# Reading a Binding Site One Change at a Time

Start with Asp95. It sits on a loop of the target, a negative charge held out at the edge of the binding site, and Asp98 adds another nearby. Beside them the surface changes character: a greasy strand runs from Pro24 to Val27, Arg29 brings a positive charge, and a helix offers Ala129 and Leu130 before the chain turns at Asn131.

The target is an AIG2-like family protein from Paracoccaceae, and the sequence shown may be one domain of it. The binder is a small protein that meets this site with two helices. The structures here are all predicted, and each verdict on binding is computed from them, not measured.

Target sequence: MHYFAYGNLMDIDLMQSSCPSARPVAVARLDGYELRFVKCTDTAHGGCTLIEDPAAVTWGVHYEMSEQDRAALDDSAGVKERRWALKPVVVKGLDGNDYQTVTYYIPDDRGPHKPTDSYVGPIYKGAEALNLPADYRNRLRTIIDEALATGA

Starting binder: SFGYSHLSSSEKLQLRTIIRFLKRLANGGPEEKAKAREQAPYMEEAATNFIKQIKKKKARYESGESSSDSD

Predicted complex (target, then binder):
Amino acid sequence: MHYFAYGNLMDIDLMQSSCPSARPVAVARLDGYELRFVKCTDTAHGGCTLIEDPAAVTWGVHYEMSEQDRAALDDSAGVKERRWALKPVVVKGLDGNDYQTVTYYIPDDRGPHKPTDSYVGPIYKGAEALNLPADYRNRLRTIIDEALATGA
Amino acid sequence: SFGYSHLSSSEKLQLRTIIRFLKRLANGGPEEKAKAREQAPYMEEAATNFIKQIKKKKARYESGESSSDSD
Repeated sequence: MHYFAYGNLMDIDLMQSSCPSARPVAVARLDGYELRFVKCTDTAHGGCTLIEDPAAVTWGVHYEMSEQDRAALDDSAGVKERRWALKPVVVKGLDGNDYQTVTYYIPDDRGPHKPTDSYVGPIYKGAEALNLPADYRNRLRTIIDEALATGA
Repeated sequence: SFGYSHLSSSEKLQLRTIIRFLKRLANGGPEEKAKAREQAPYMEEAATNFIKQIKKKKARYESGESSSDSD
């Protein structure tokens, strides 16, 4: 089962603690999308989503995993409750391959969400450990700083 | 001694990415070589940063600090 992680599951240790079968295949980019923090349709929940922006790029990790682990990941994301939904995407791997894969997005954006420090920590850890492009890491810091200021 | 087994999952992925890049430059067909050449500025920076990271990790291992098992 394919999965593209652009949020906290870019932290490979965190991913594998939740999905033991998950194998990182490639560092990859998704063109035409930018990361945001928004509330789900159930406004007690929120996190990372993708917003269409032709000029934007979102970086992450393409994984392979078992059907069992993918089903557990869908459950934790609240796919049945439509907190997150699956989006088919094509990502460009640094290994030179294009991957037809899936990722999560929030289908019913209920406005800006302030993430917790424990939610954003793995995003920074993953981005640093994967050595993502410096300009992307700077943009990611700006996005996260703005989200942390939400409702201040 | 310090070696591959001391690398984290993310470091192993970075190393594999660099190796695949070099193989594509050396052995790829014309289209694959052209794609690899477009990535070259990024891959040079990535390889440089990876080498710095590994040198730091090796130095910690050789200094007798907490074993390289920590990553």

In the starting model, binder Leu13 lies against the target's Ala26 and Val27, while binder Arg20 and Arg24 rest on Asp95. On the second helix, binder Lys35 pairs with Asp98. Each candidate below changes the running best, so pause at each one and guess.

## Ile51Val

Ile51 is on the binder's second helix and has no steady contact with the target. The change trims one greasy side chain to a slightly smaller one.

What happens to binding with Ile51Val is that it is predicted to stay put, so the running best is unchanged. Val51 finds no steady contact either. A small change away from the interface probably has little to act on.

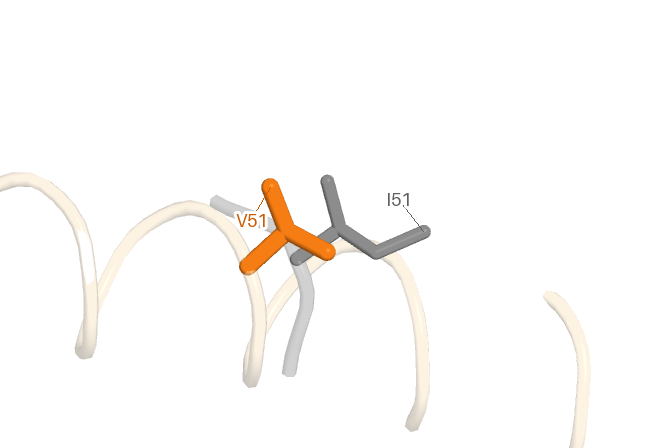
Close-up of Ile51Val, old side chain in gray and new one in orange, with no target residue (blue) close enough to be drawn. Here and below, any dashes link polar atoms that lie close in one sampled model; the description keeps to bonds found in a majority of the models.

## Asn49Thr

Asn49, also on the second helix, hydrogen-bonds to the target's Asn131. Threonine is smaller but keeps a polar group.

According to the prediction, Asn49Thr makes the binder no better or worse at holding the target, and it is not carried forward. Thr49 rests against Asn131 without the hydrogen bond, which suggests that this bond contributes little.

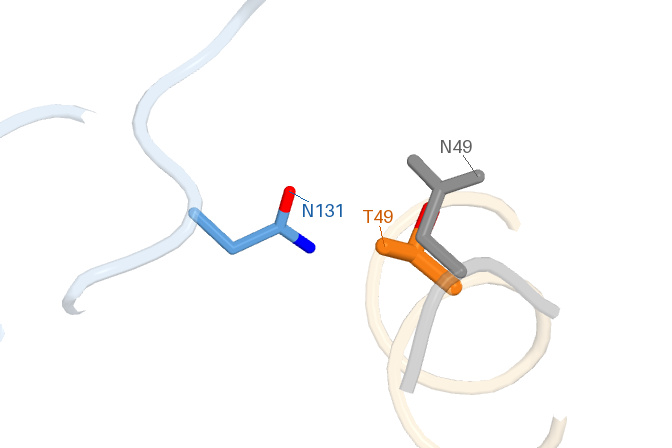
Close-up of Asn49Thr beside the target's Asn131.

## Ser10Glu

Ser10 faces the target from the first helix and touches Ala129. The change puts a longer, negatively charged side chain there.

The Ser10Glu variant of the binder is expected to keep its affinity, and the running best stays. Glu10 hydrogen-bonds to the backbone of Ile12 and reaches Ala129 and Leu130, but it also comes close to Asp11, a like charge. Gain and cost may roughly cancel.

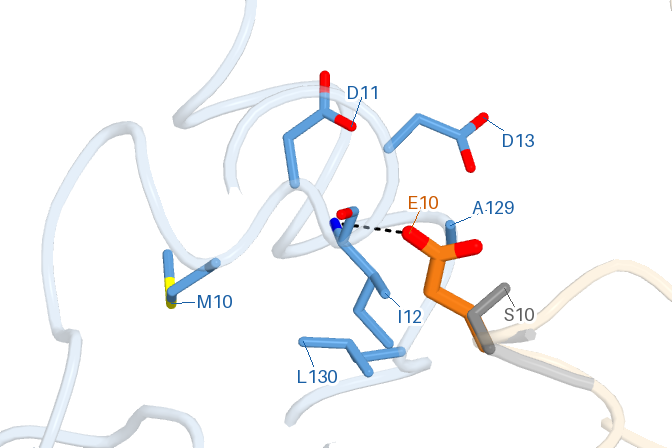
Close-up of Ser10Glu with the target's Met10, Asp11, Ile12, Asp13, Ala129 and Leu130.

## Leu13Trp

Leu13 lies against the target's Ala26 and Val27, at the greasy strand. Tryptophan is also largely hydrophobic, but much bigger.

A note on this entry: the Leu13Trp variant is predicted to bind the target far less tightly than the running best, and it is dropped. The model doesn't settle on a trustworthy arrangement, so there are no new contacts to read. The likeliest reason is size.

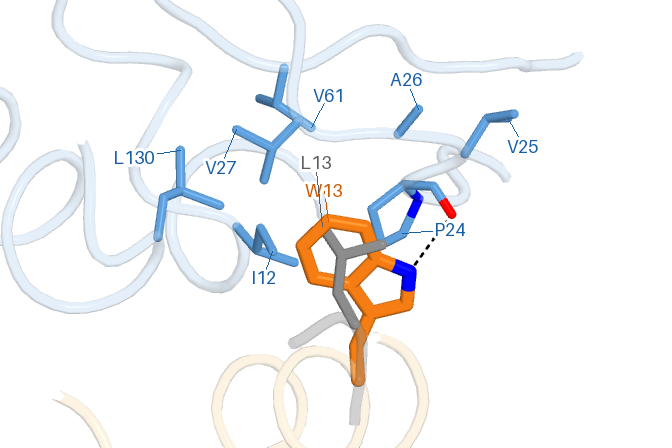
Close-up of Leu13Trp with the target's Ile12, Pro24, Val25, Ala26, Val27, Val61 and Leu130.

## Gln14Met

Next door, Gln14 hydrogen-bonds to the backbone of the target's Ala129. Methionine gives up that polar group for a flexible, greasy chain.

What happens to binding with Gln14Met is that it goes up, by prediction, and this candidate becomes the running best. Met14 now nestles against Leu130, a sensible match of greasy with greasy. On the second helix, binder Gln53 also picks up hydrogen bonds to Asn131 and the backbone of Glu128, so Met14 may not act alone.

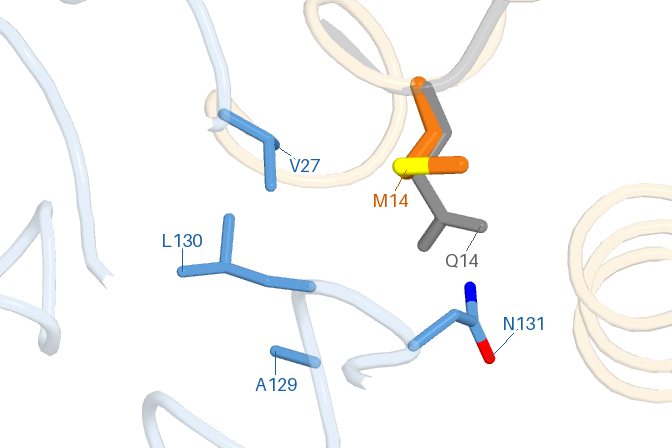
Close-up of Gln14Met with the target's Val27, Ala129, Leu130 and Asn131.

## Leu13Ile/Met14Ser

This candidate changes both neighbors. Leu13 touches Ala26 and Val27, and the newly adopted Met14 touches Leu130. Isoleucine keeps the grease but branches differently; serine is small and polar.

According to the prediction, Leu13Ile/Met14Ser makes the binder far worse at holding the target, so both changes are discarded. Ile13 meets Pro24 and Ala26, while Ser14 hydrogen-bonds to Asn131. Less greasy contact is a plausible cause, but the pair can't be separated.

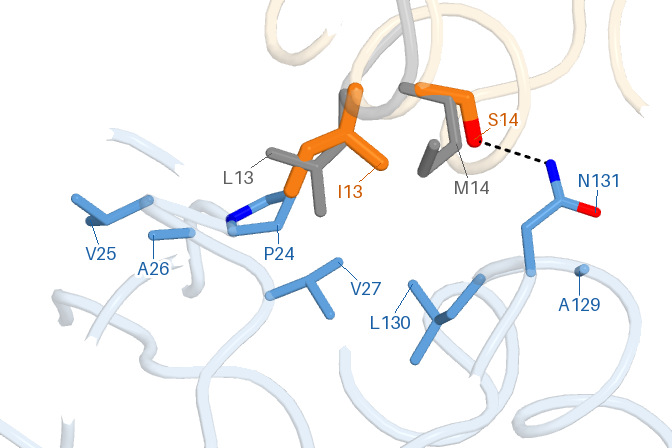
Close-up of Leu13Ile/Met14Ser with the target's Pro24, Val25, Ala26, Val27, Ala129, Leu130 and Asn131.

## Gln53Arg

Gln53 hydrogen-bonds to the target's Asn131 and to the backbone of Glu128. Arginine is longer and carries a positive charge.

The Gln53Arg variant of the binder keeps its affinity, as far as the model can tell, and is not adopted. Arg53 only grazes Ala129. Binder Asn49 now hydrogen-bonds to Asn131, which may help make up for the loss.

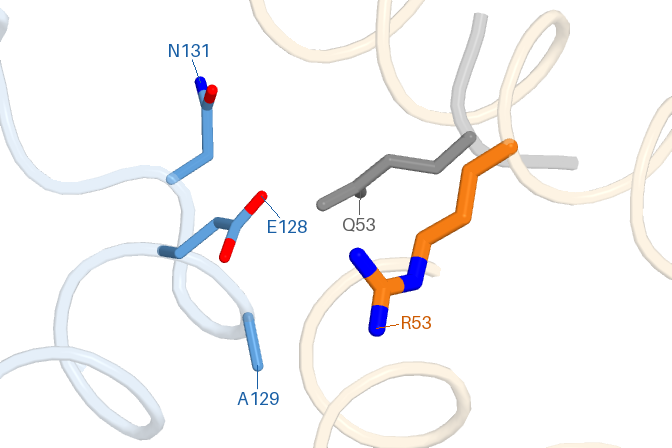
Close-up of Gln53Arg with the target's Glu128, Ala129 and Asn131.

## Ser10Ala

Back at Ser10, which touches the target's Ala129, the change removes the hydroxyl and leaves a small greasy stub.

For this entry, the Ser10Ala variant is predicted to bind the target about as tightly as the running best, which remains in place. Ala10 still touches Ala129, so the hydroxyl seems to matter little. Some contacts made by Met14, Arg16 and Arg20 drop out of the model, without a visible penalty.

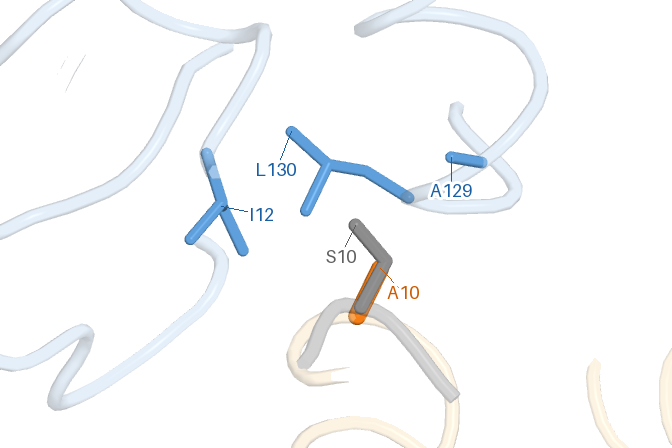
Close-up of Ser10Ala with the target's Ile12, Ala129 and Leu130.

## Arg16Met

Arg16, on the first helix, hydrogen-bonds to the backbone of the target's Pro24 and Val25. Methionine has length but no charge and cannot replace those bonds.

What happens to binding with Arg16Met is that it is predicted to go down, and the change is rejected. Met16 finds no steady contact. The lost hydrogen bonds may contribute, but contacts from binder Gln39, Met43 and Glu45 disappear as well, so their share is unclear.

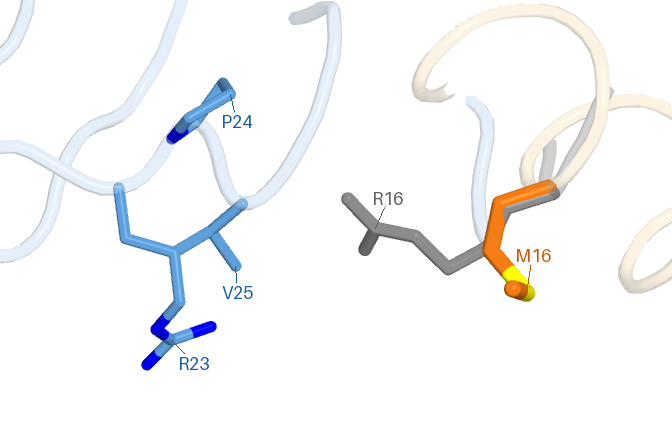
Close-up of Arg16Met with the target's Arg23, Pro24 and Val25.

## Leu13Tyr/Gln53Thr

Two distant positions change together. Leu13 rests on Ala26 and Val27; Gln53 hydrogen-bonds to Asn131 and the backbone of Glu128. Tyrosine adds a ring and a hydroxyl, while threonine shortens the other side chain.

According to the prediction, Leu13Tyr/Gln53Thr makes the binder worse at holding the target, and neither change is kept. Tyr13 touches more of the strand, along with Ile12 and Leu130, but Thr53 touches nothing steadily. The whole binder shifts, and Arg16 loses its backbone bonds. A bulky ring may force that shift, though the pairing leaves this open.

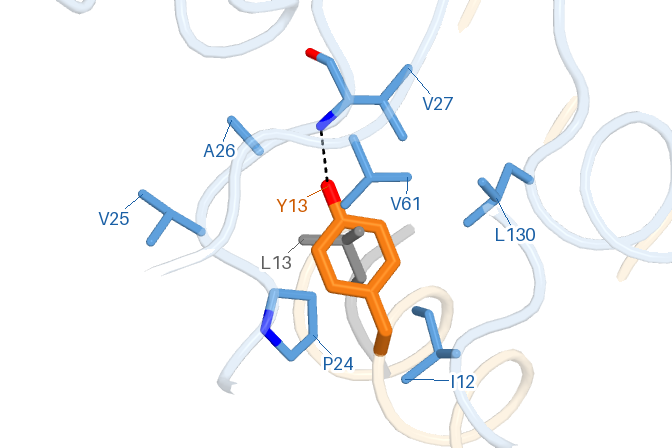
Close-up of Leu13Tyr with the target's Ile12, Pro24, Val25, Ala26, Val27, Val61 and Leu130.

## Asn49Gly

In the running best, Asn49 makes only marginal contact with the target's Asn131. Glycine removes the side chain altogether.

The Asn49Gly variant of the binder gains affinity in the prediction and becomes the running best, now carrying Met14 and Gly49. Gly49 is still only marginally in touch with Asn131. Elsewhere, Ser9 bonds to Gln16, and Arg20 trades its salt bridge with Asp95 for a hydrogen bond to that residue's backbone. These contacts don't clearly explain the gain.

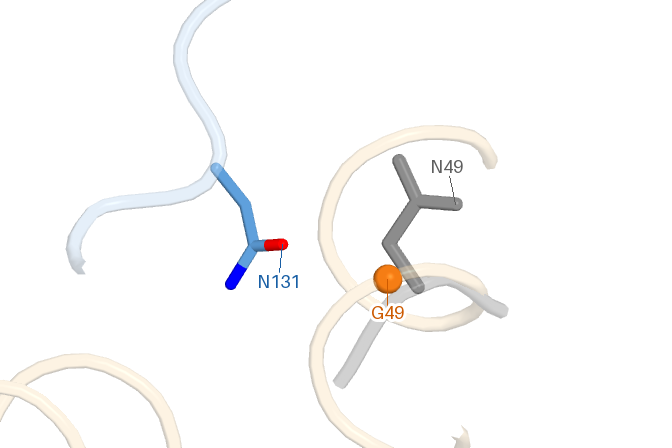
Close-up of Asn49Gly beside the target's Asn131.

## Arg24Asn/Gln39Asn

Arg24 hydrogen-bonds to the backbone of Leu94 and lies against Asp95. Gln39, on the other helix, bonds to the backbone of Gly93 and touches Leu94. Both become asparagine, which is shorter, polar and uncharged.

On this entry, the Arg24Asn/Gln39Asn variant is predicted to bind the target more tightly than the running best, and it takes over that role. Asn24 hydrogen-bonds to Asn97 and the backbone of Asp95; Asn39 bonds to Arg29. Compact polar groups appear to suit these spots, but the two changes came together and their credit can't be divided.

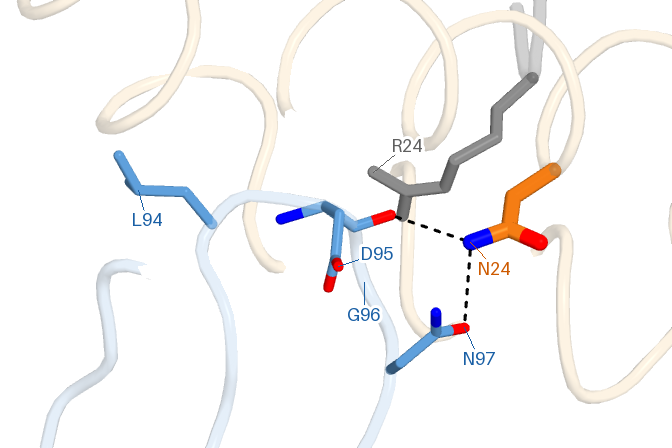
Close-up of Arg24Asn with the target's Leu94, Asp95, Gly96 and Asn97.

## Glu38Gln

Glu38 forms a salt bridge with the target's Arg29. Glutamine has nearly the same shape but no charge.

What happens to binding with Glu38Gln is that it stays put in the prediction, and the running best holds. Gln38 makes no steady contact. The salt bridge therefore seems to add little here, perhaps because Asn39 also reaches Arg29.

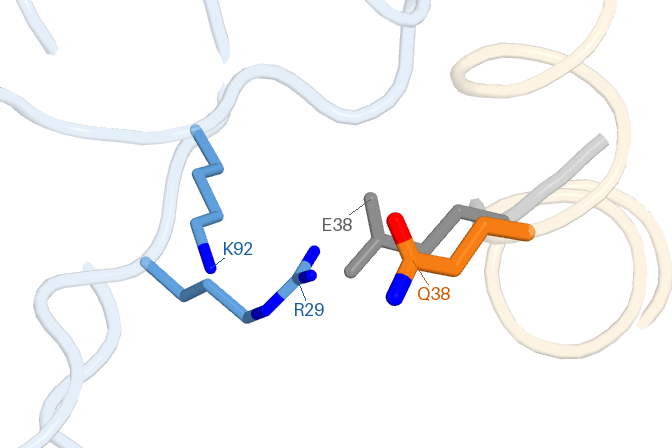
Close-up of Glu38Gln with the target's Arg29 and Lys92.

## Gln53Arg, on the newer background

The same change returns, now alongside Met14, Asn24, Asn39 and Gly49. Gln53 again bonds to Asn131 and the backbone of Glu128.

According to the prediction, Gln53Arg makes the binder no better or worse at holding the target, so glutamine stays. This time Arg53 engages more fully, with hydrogen bonds to the backbone of Glu128 and Ala129. One set of polar contacts seems to stand in for another.

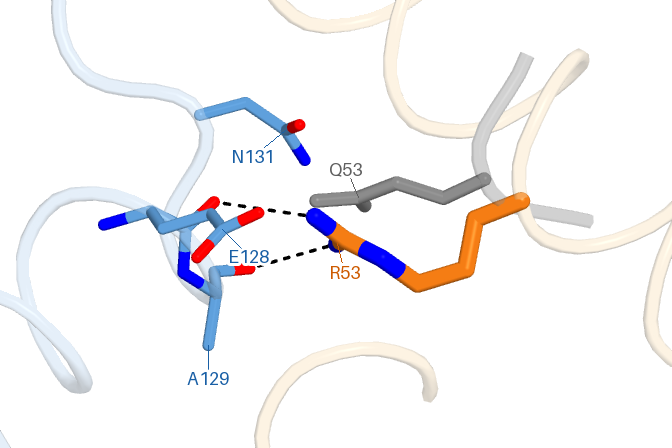
Close-up of Gln53Arg on the newer background with the target's Glu128, Ala129 and Asn131.

## Phe21Tyr

Phe21, on the first helix, rests against the target's Asp95. Tyrosine keeps the ring and adds a hydroxyl.

The Phe21Tyr variant of the binder is expected to keep its affinity, and it isn't adopted. Tyr21 rests on Asp95 just as before, and the hydroxyl gains no listed partner, which fits the flat result.

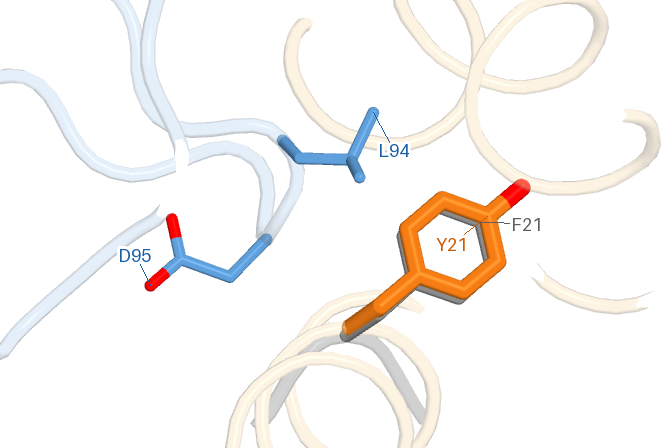
Close-up of Phe21Tyr with the target's Leu94 and Asp95.

## Leu13Trp, on the newer background

Tryptophan is tried again at position 13, where Leu13 now touches the target's strand from Pro24 through Val27.

The entry reads this way: the Leu13Trp variant is predicted to bind the target far less tightly than the running best, so leucine stays. Here the contacts can be read, and Trp13 touches more, adding Ile12 and Leu130. Yet Ser9, Ser10 and Arg16 lose theirs. The bulky ring probably gains its own contacts at its neighbors' expense.

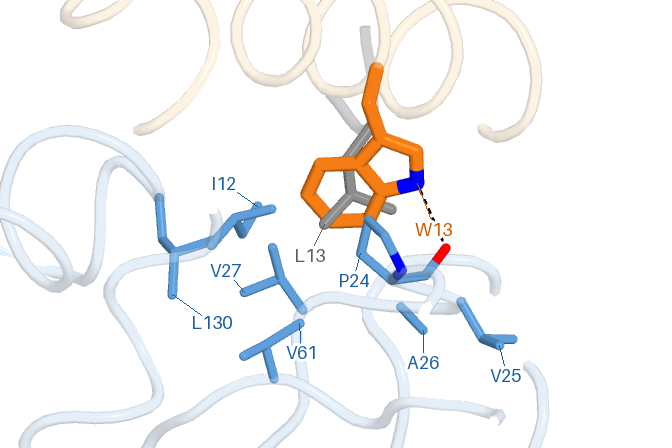
Close-up of Leu13Trp on the newer background with the target's Ile12, Pro24, Val25, Ala26, Val27, Val61 and Leu130.

## Ser9Lys

Ser9, near the start of the first helix, touches the target's Ile12. Lysine brings reach and a positive charge.

What happens to binding with Ser9Lys is that it is predicted to stay put, and the change is left out. Lys9 forms a salt bridge with Asp13 and a hydrogen bond with Gln16. The charges match well, but at an exposed edge such a pairing may earn little overall.

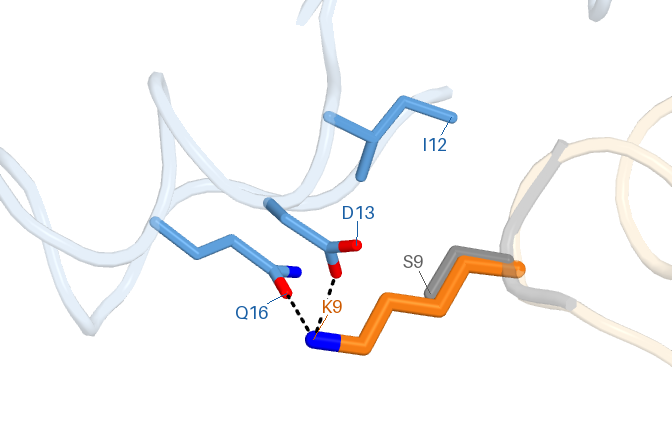
Close-up of Ser9Lys with the target's Ile12, Asp13 and Gln16.

## Arg16Leu/Glu32Gln

Arg16 hydrogen-bonds to the backbone of the target's Pro24; Glu32 has no steady contact. Leucine removes a charge from the first helix, and glutamine removes one from the second.

According to the prediction, Arg16Leu/Glu32Gln makes the binder no better or worse at holding the target, and the running best is kept. Neither new residue makes steady contact, though Asn39 gains a bond to the backbone of Gly93. That gain may offset the loss at position 16.

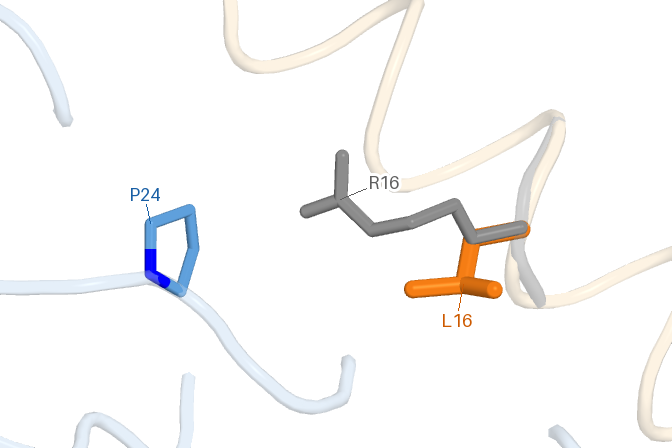
Close-up of Arg16Leu beside the target's Pro24.

## Glu45Leu/Phe50Leu

Glu45 touches the target's Pro133 and hydrogen-bonds to the backbone of Ala134. Phe50 barely reaches Asn131. Both become leucine.

The Glu45Leu/Phe50Leu variant of the binder loses affinity in the prediction, and both changes are set aside. Leu45 has no steady contact, and Leu50 remains marginal. Losing the polar hold on Ala134 is a plausible cause, but the changes weren't separated.

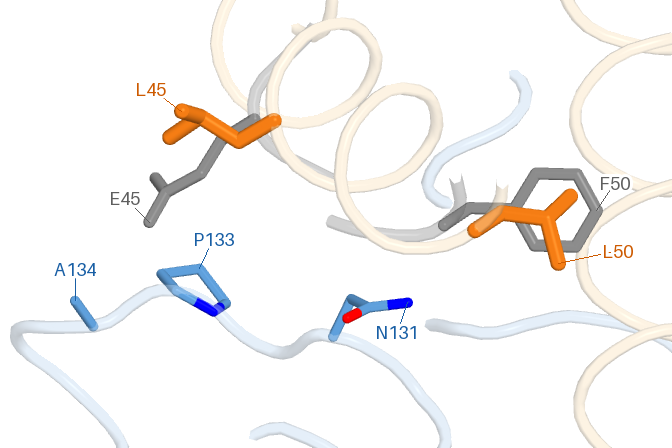
Close-up of Glu45Leu/Phe50Leu with the target's Asn131, Pro133 and Ala134.

## The Final Design

The overall best is the running best set by Arg24Asn/Gln39Asn, which also carries Gln14Met and Asn49Gly. It is predicted to bind far better than the starting design.

Final binder: SFGYSHLSSSEKLMLRTIIRFLKNLANGGPEEKAKARENAPYMEEAATGFIKQIKKKKARYESGESSSDSD

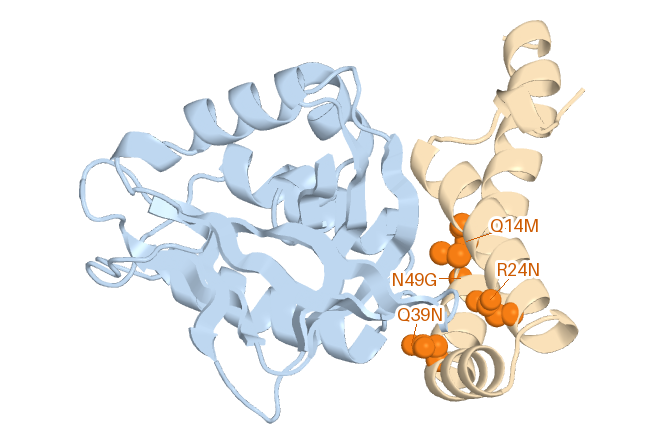
The whole final complex, target in pale blue and binder in pale orange, with the side chains that differ from the start as orange spheres.

## What This Target Wants from a Binder

The predictions favor leucine at binder position 13, against the target's strand from Pro24 to Val27. Tryptophan fails badly there on both backgrounds. Isoleucine and tyrosine also do poorly, though each came with a second change. More contact at this spot does not mean better predicted binding.

At position 14, methionine is favored over glutamine. Its contact with Leu130 comes and goes between models, so that explanation remains tentative. Around the Asp95 loop, small polar side chains look promising: asparagine at 24 and 39 was favored as a pair. Arg20 and Lys35 supply positive charge to Asp95 and Asp98 in the final model, but neither was tested.

Position 49 favors glycine, for reasons the contacts don't show. Positions 9, 10, 21 and 38 tolerate the changes tried, as does 53 with arginine. Position 16 is less settled: methionine hurts, while leucine, tested with Glu32Gln on a later background, does not. Keeping arginine is the cautious choice. Glutamate at 45 and phenylalanine at 50 are best kept too, since replacing both with leucine is predicted to weaken binding.

Above all, avoid oversized rings at position 13, and don't assume that an extra salt bridge or hydrogen bond at the rim will improve the prediction.